# Side-chain swaps in a minibinder against a bacterial response regulator domain

The target is a bacterial protein containing a response regulatory domain, and the binder is a helical miniprotein of 74 residues. All structures, and the effect of every swap, are computed predictions rather than measurements.

Target sequence: MAKRVLVVDDDEGIREVIQLSLESKTDWTVWTAASGKEGISIAQSKPLDLILIDVVMPEEDGIAVYKKLQDRESTRTIPVLLLTGNTDVSDQKEFMALGVDGIITKPFKYEVLAQTIAQTVGW

Starting design: SYRRYRRLSPLQIIQQVGREVRAVGGSEEEQVRQLLLRLKRIAAEANPPMRRKLERFVALLEADREAAVYILRQ

In silico complex, binder last:
């Protein structure tokens, strides 16, 4: 049950609330990254069981980050969930067609985020 | 006051206040109440961007006692 999770989101407040929400409910280890570049660096250096990536980020969106993770042998096997406010079914089908392991739509309740993640990835 | 915390991130402020409240002692219920009270005071003194971030944490801790207790136990 001890999981290693990376959260990639450019918003410090959201990143830190997610970290608290996960760590208060689980024995998971949570890493955070403020950018895609930082996230990829952590994914290459830490043993991760999951990466959460916010889709909308100002410098490099989460889809671009996901594609870069797929291009690297060291990171392409790490499960990825996208965090998105986009509820359009056709857009979500496109995300899934890229090969992500799931989508978590905003808004979500932080107090049940760990449960939502575990259900989505089958933990 | 907020000046003591101005170089810390929102989560670092939350954690530091938690340690200060725990050090004073008291029942778990009293400590949760003091944690929330002190955080609200700090938020009221913070600049608008930081106040907004701290208020998000306060809302979470008010809605989720387990998260508040987690902070106190750090």
């Amino acid at each position: 049950m001890a999981k290693r999770v990376l959260v990639v989101d450019d918003d410090e407040g959201i990143r830190e609330v997610i970290q608290l929400s996960l760590e208060s409910k689980t024995d998971w280890t949570v890493w955070t990254a403020a950018s895609g570049k930082e996230g990829i660096s952590i994914a290459q250096s830490k043993p991760l069981d999951l990466i959460l990536i916010d889709v909308v980020m100002p410098e490099e969106d989460g889809i671009a980050v996901y594609k870069k993770l797929q291009d690297r042998e060291s990171t392409r096997t790490i499960p990825v969930l996208l965090l998105t406010g986009n509820t359009d079914v056709s857009d979500q089908k496109e995300f899934m067609a890229l090969g992500v392991d799931g989508i978590i739509t905003k808004p979500f309740k932080y107090e049940v985020l760990a449960q939502t993640i575990a259900q989505t990835v089958g933990w | 006051s907020y000046r003591r915390y101005r170089r810390l991130s929102p989560l670092q402020i939350i954690q530091q206040v938690g340690r200060e409240v725990r050090a004073v002692g008291g029942s778990e219920e009293e400590q949760v109440r003091q944690l929330l009270l002190r955080l609200k005071r700090i938020a009221a003194e913070a600049n608008p961007p930081m106040r907004r971030k701290l208020e998000r944490f306060v809302a979470l801790l008010e809605a989720d006692r387990e998260a508040a207790v987690y902070i106190l136990r750090q």

The binder lies mainly along the target helix spanning E12 to K25. At one end, binder S9, P10, L11 and K53 meet target E12 and E16. In the middle, binder R56, F57 and L60 from helix 4, with Y70 and I71 from helix 5, cover the surface around target V17 and L20. At the other end, binder D64 and E66 pair with target K25. This is the initial working design.

## Trial 1: A67→Y

Binder A67, in helix 5, only grazes target S24. With tyrosine, the modelled interaction gets weaker. No reliable pose emerges, though one possibility is that the large ring lacks room between the helices.

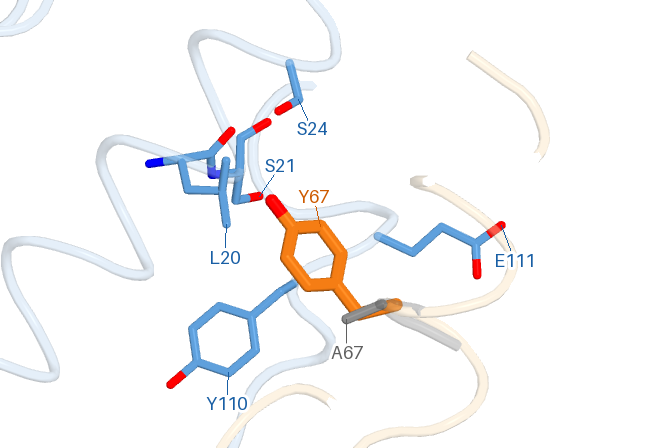
A67→Y near target L20, S24 and Y110, with the old binder overlaid on the new pose, the old side chain gray, the new one orange and target residues blue. Throughout, dashed lines are the polar contacts of just the one model drawn; the description keeps to bonds found in a majority of the models.

## Trial 2: P10→Y

Binder P10, in helix 2, rests against target E12. The swap weakens the modelled interaction and leaves the binder's placement uncertain. A compact, rigid proline may suit the start of this helix better than a bulky aromatic.

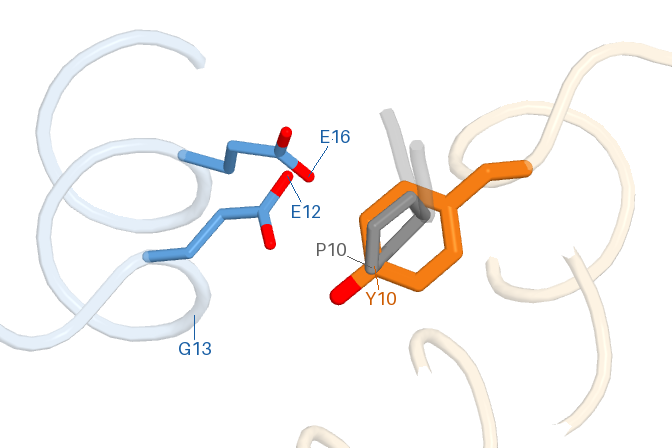
P10→Y beside target E12, G13 and E16.

## Trial 3: D64→Q

D64, in a binder loop, forms a salt bridge with target K25 and touches E111. The modelled interaction is weaker with glutamine. There is no dependable pose to inspect, but losing the charge that pairs with K25 is a plausible cause.

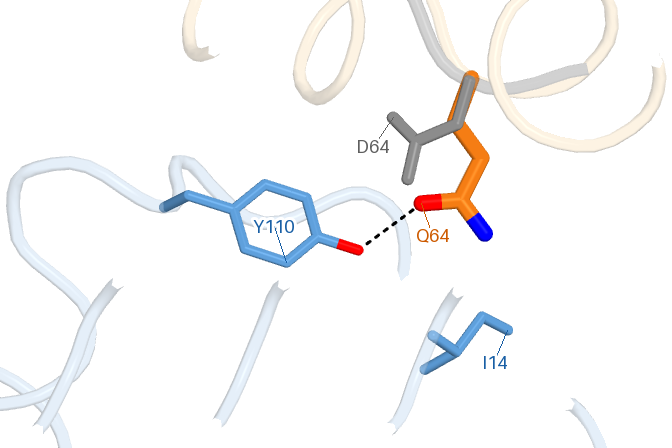
D64→Q with target I14 and Y110, the old binder overlaid on the new pose.

## Trial 4: S9→N

Binder S9, in the loop before helix 2, hydrogen-bonds to target E16. Asparagine gives a weaker modelled interaction and an uncertain pose. It can also donate hydrogen bonds, but perhaps not with the geometry of serine's short side chain.

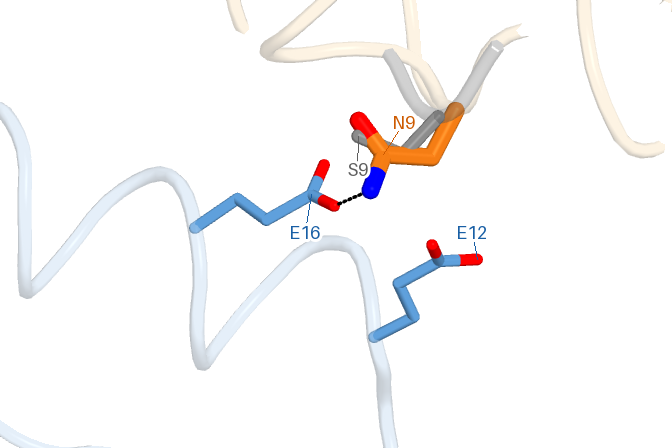
S9→N near target E12 and E16.

## Trial 5: F57→K

From binder helix 4, F57 lies across target E16, V17 and L20. The modelled interaction weakens, and the binder cannot be placed reliably. Lysine could in principle pair with E16, but it probably covers the nonpolar V17 and L20 poorly.

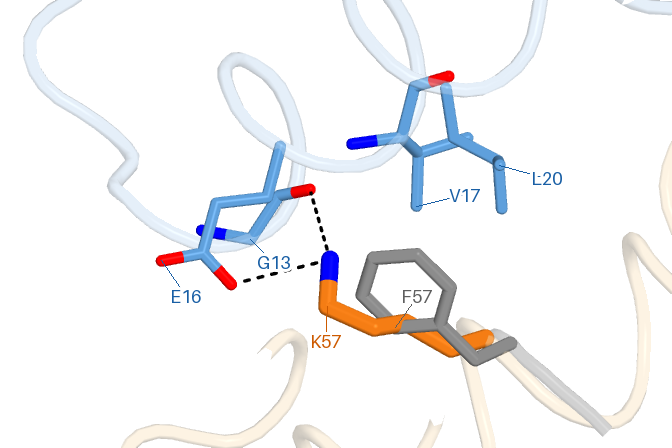
F57→K facing target E16, V17 and L20.

## Trial 6: Y70→H

Binder Y70, in helix 5, leans on target L20, E23 and S24. Histidine makes the modelled interaction weaker, with no trustworthy pose. Its smaller, more polar ring may cover less of this patch.

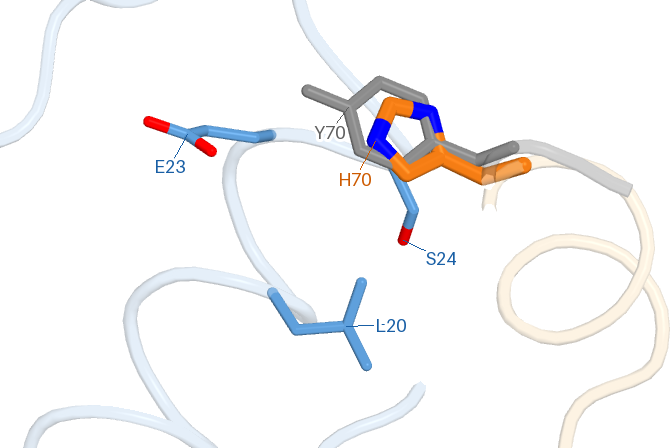
Y70→H beside target L20, E23 and S24.

## Trial 7: R56→L

Binder R56, in helix 4, touches target V17. With leucine, the modelled interaction gets much stronger, and the swap enters the working design. L56 nestles against target G13, I14 and V17, while binder L60 gains contact with target Y110. Having no side chain, G13 likely leaves a hollow that leucine fills better than a long, charged arginine.

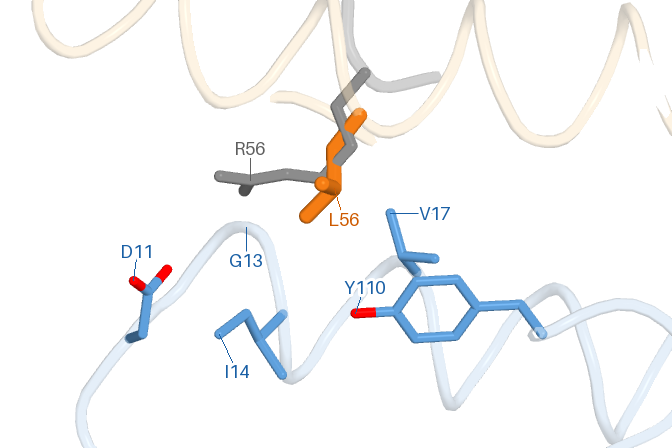
R56→L among target G13, I14, V17 and Y110.

## Trial 8: L11→S

Binder L11, in helix 2, sits against target E16 and hydrogen-bonds to it through the backbone. The modelled interaction becomes much weaker. Serine keeps both contacts and adds a hydrogen bond to E16, but binder S9 loses its own, and binder E66 loses its packing against target K25. The added bond apparently cannot offset these losses and the missing nonpolar bulk.

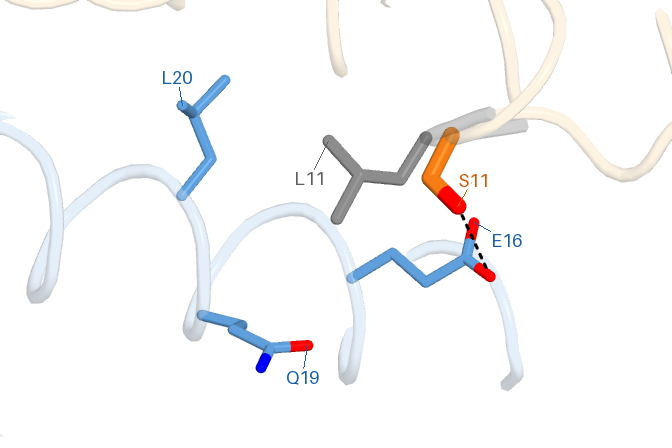
L11→S near target E16, Q19 and L20.

## Trial 9: Y70→N

The ring of binder Y70 covers target L20, E23 and S24. Asparagine weakens the modelled interaction sharply. The pose is unreliable, but a short polar amide seems unlikely to span the same surface.

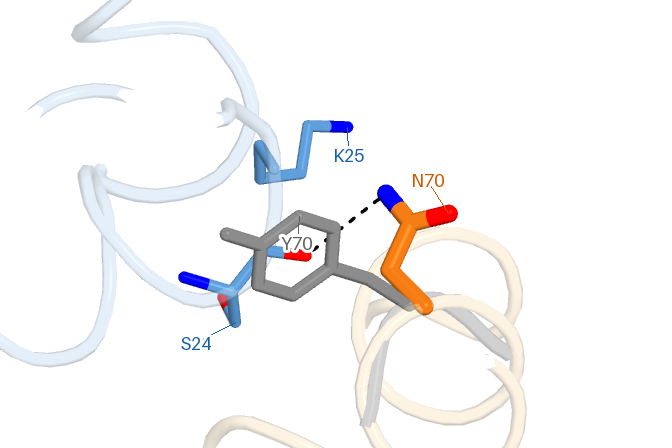
Y70→N with target S24 and K25, the old binder overlaid on the new pose.

## Trial 10: L61→Y

Binder L61, in helix 4, makes only glancing contact with target L20. The swap leaves the modelled interaction much weaker and the pose unresolved. So slight a contact does not explain this; tyrosine may instead disturb the binder's own helix packing.

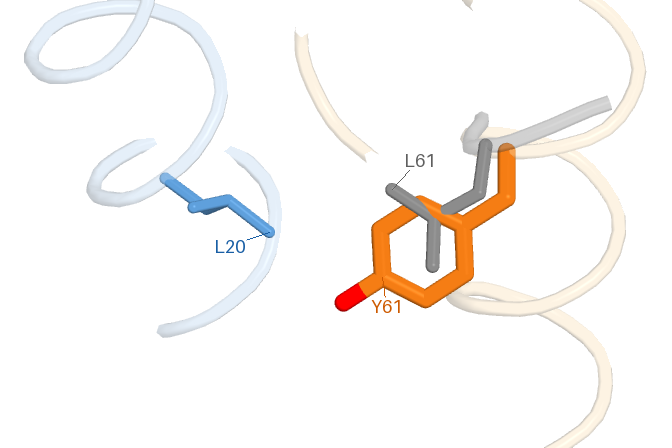
L61→Y near target L20.

## Trial 11: Y70→Q

Glutamine replaces binder Y70 opposite target L20, E23 and S24. The modelled interaction is much weaker, without a dependable pose. Although longer than asparagine, glutamine still lacks the broad aromatic face that this patch appears to favor.

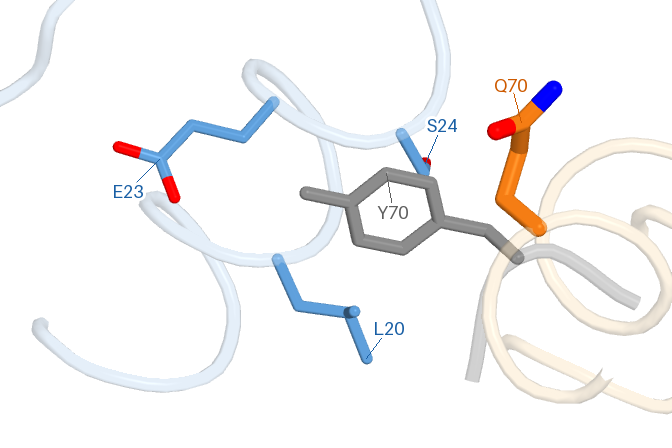
Y70→Q opposite target L20, E23 and S24.

## Trial 12: L56→I

Binder L56 contacts target G13, I14 and V17. Its isomer gives a much weaker modelled interaction. I56 keeps V17 but loses G13 and I14, suggesting that shape matters as well as hydrophobicity: isoleucine branches closer to the backbone and puts less bulk at its tip.

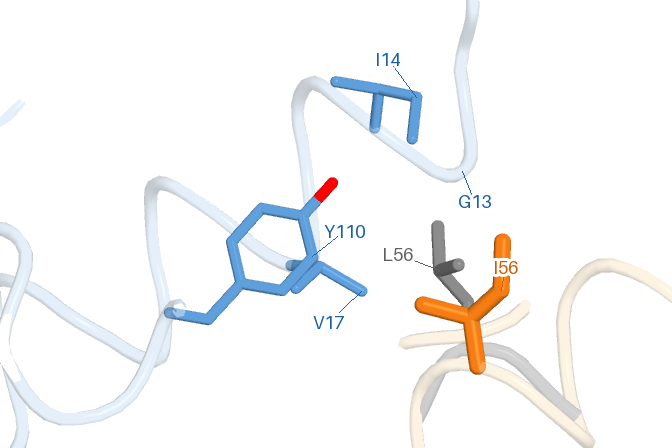
L56→I among target G13, I14 and V17.

## Trial 13: I71→V

Binder I71, in helix 5, rests on target L20. Valine strengthens the modelled interaction and joins L56 in the working design. V71 still meets L20, and binder K53 gains packing against target E12. The local contacts offer no clear explanation, though a smaller side chain may let the helices settle differently.

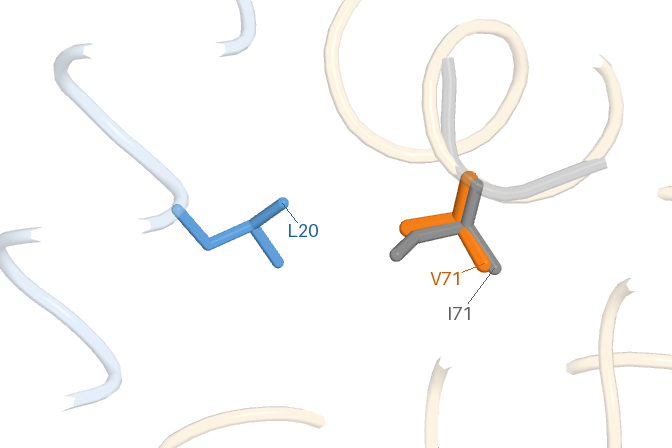
I71→V beside target L20.

## Trial 14: K53→T

Binder K53, in helix 4, lies against target E12 and G13 and forms a salt bridge with E12. The modelled interaction gets weaker. T53 retains only G13, and binder L11, L56 and E66 lose packing against target Q19, G13 and K25, respectively. Lysine's charge and reach probably help seat the wider interface.

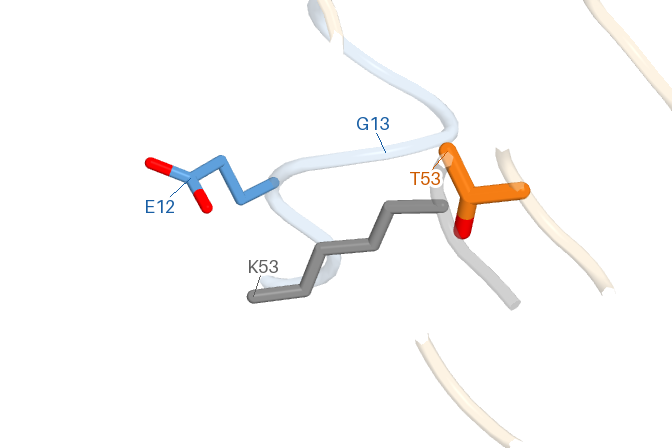
K53→T near target E12 and G13.

## Trial 15: F57→H

Binder F57 spans target E16, V17 and L20. Histidine yields a weaker modelled interaction. H57 keeps E16 and V17 and adds a hydrogen bond to E16, but loses L20. Nearby, binder P10 gains contact with target E16, while binder L11 loses target Q19. Nonpolar coverage of L20 seems worth more than the new polar contact.

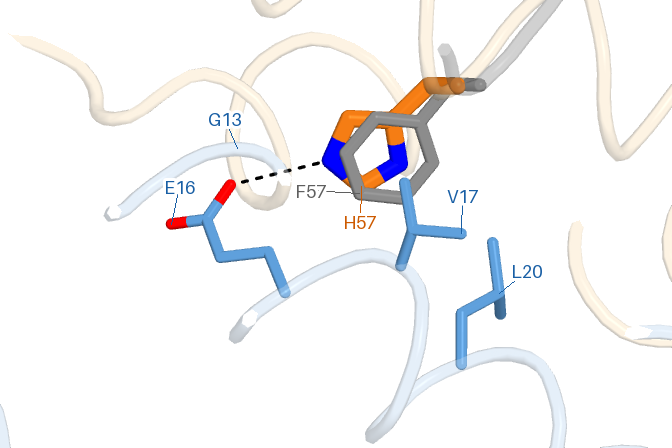
F57→H facing target E16, V17 and L20.

## Trial 16: Y70→T

Binder Y70 sits over target L20, E23 and S24. With threonine, the modelled interaction weakens greatly and the placement is uncertain. This short, β-branched residue probably cannot replace the ring's surface, and it is generally less suited to helices.

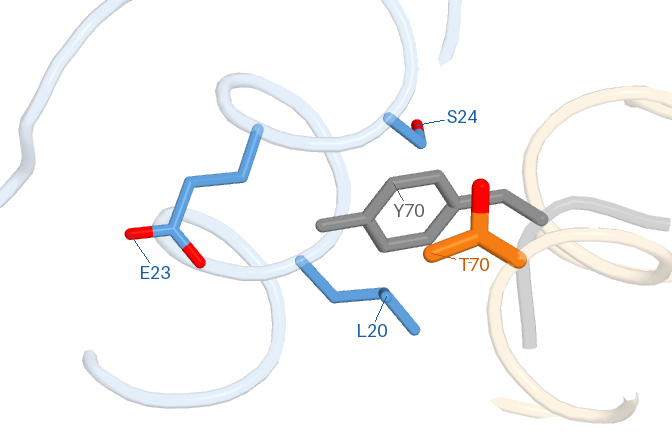
Y70→T near target L20, E23 and S24.

## Trial 17: L60→F

Binder L60, in helix 4, touches target V17, L20, S21 and Y110. The modelled interaction gets stronger, so the working design takes on F60. The ring keeps those partners and reaches target E111, while binder L11 gains target L20. Phenylalanine likely fills more of the space between the target's helix and its Y110 loop.

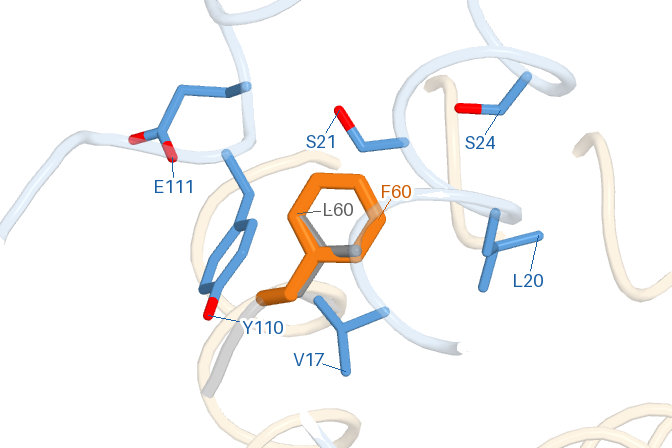
L60→F among target V17, L20, S21, Y110 and E111.

## Trial 18: Y70→K

Lysine takes the place of binder Y70, which meets target L20, E23 and S24. A much weaker modelled interaction results, and no reliable pose is found. Any attraction to E23 apparently fails to make up for the lost ring.

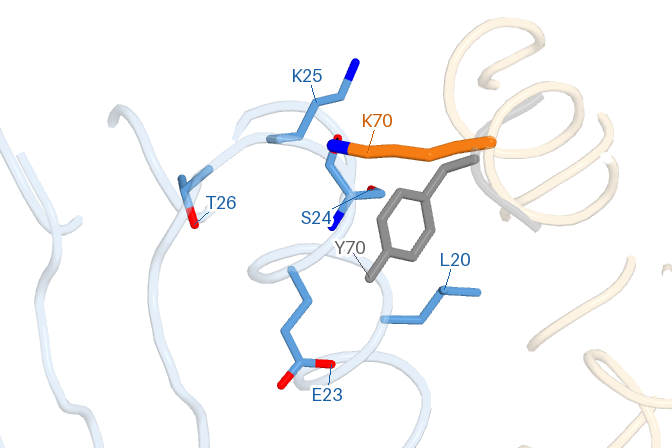
Y70→K beside target L20, E23, S24 and K25.

## What this target wants from a binder

The highest-ranked design carries R56→L/L60→F/I71→V. Its modelled interaction is much stronger than that of the starting design, and its interface is predicted with confidence.

Final design: SYRRYRRLSPLQIIQQVGREVRAVGGSEEEQVRQLLLRLKRIAAEANPPMRRKLELFVAFLEADREAAVYVLRQ

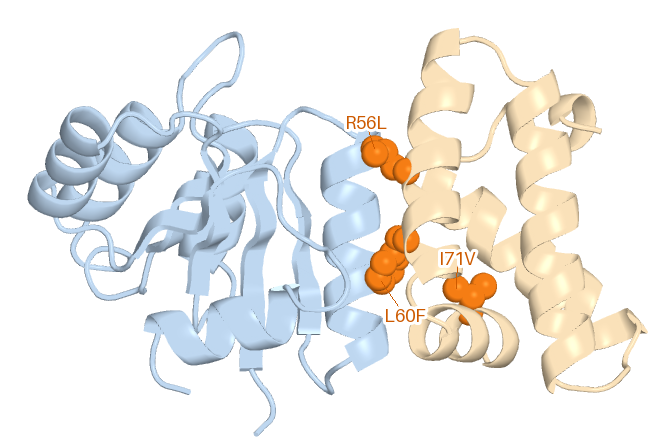
The whole final complex, with the target pale blue, the binder pale orange and the side chains of R56→L/L60→F/I71→V as orange spheres.

The predictions favor a closely fitted nonpolar center. At binder position 56, leucine suits target G13, I14 and V17 far better than arginine or isoleucine. Phenylalanine at 57 covers target V17 and L20, and another at 60 extends to target Y110 and E111. Valine is preferred to isoleucine at binder 71, and tyrosine at 70 outranks every replacement tried against target L20, E23 and S24.

Around that center, the predictions favor complementary polar groups. Binder K53 pairs with target E12, and binder D64 and E66 with target K25. Binder S9 and the L11 backbone hydrogen-bond to target E16, with binder P10 resting on target E12. Binder R52 also pairs with target D11 in the final model, though no trial tests its contribution.

The predictions disfavor tyrosine at binder positions 10, 61 and 67, asparagine at 9, removal of the charges at 53 and 64, and the polar replacements tried at 11, 57 and 70. At 11 and 57, an extra hydrogen bond to target E16 does not appear to repay the loss of a nonpolar side chain.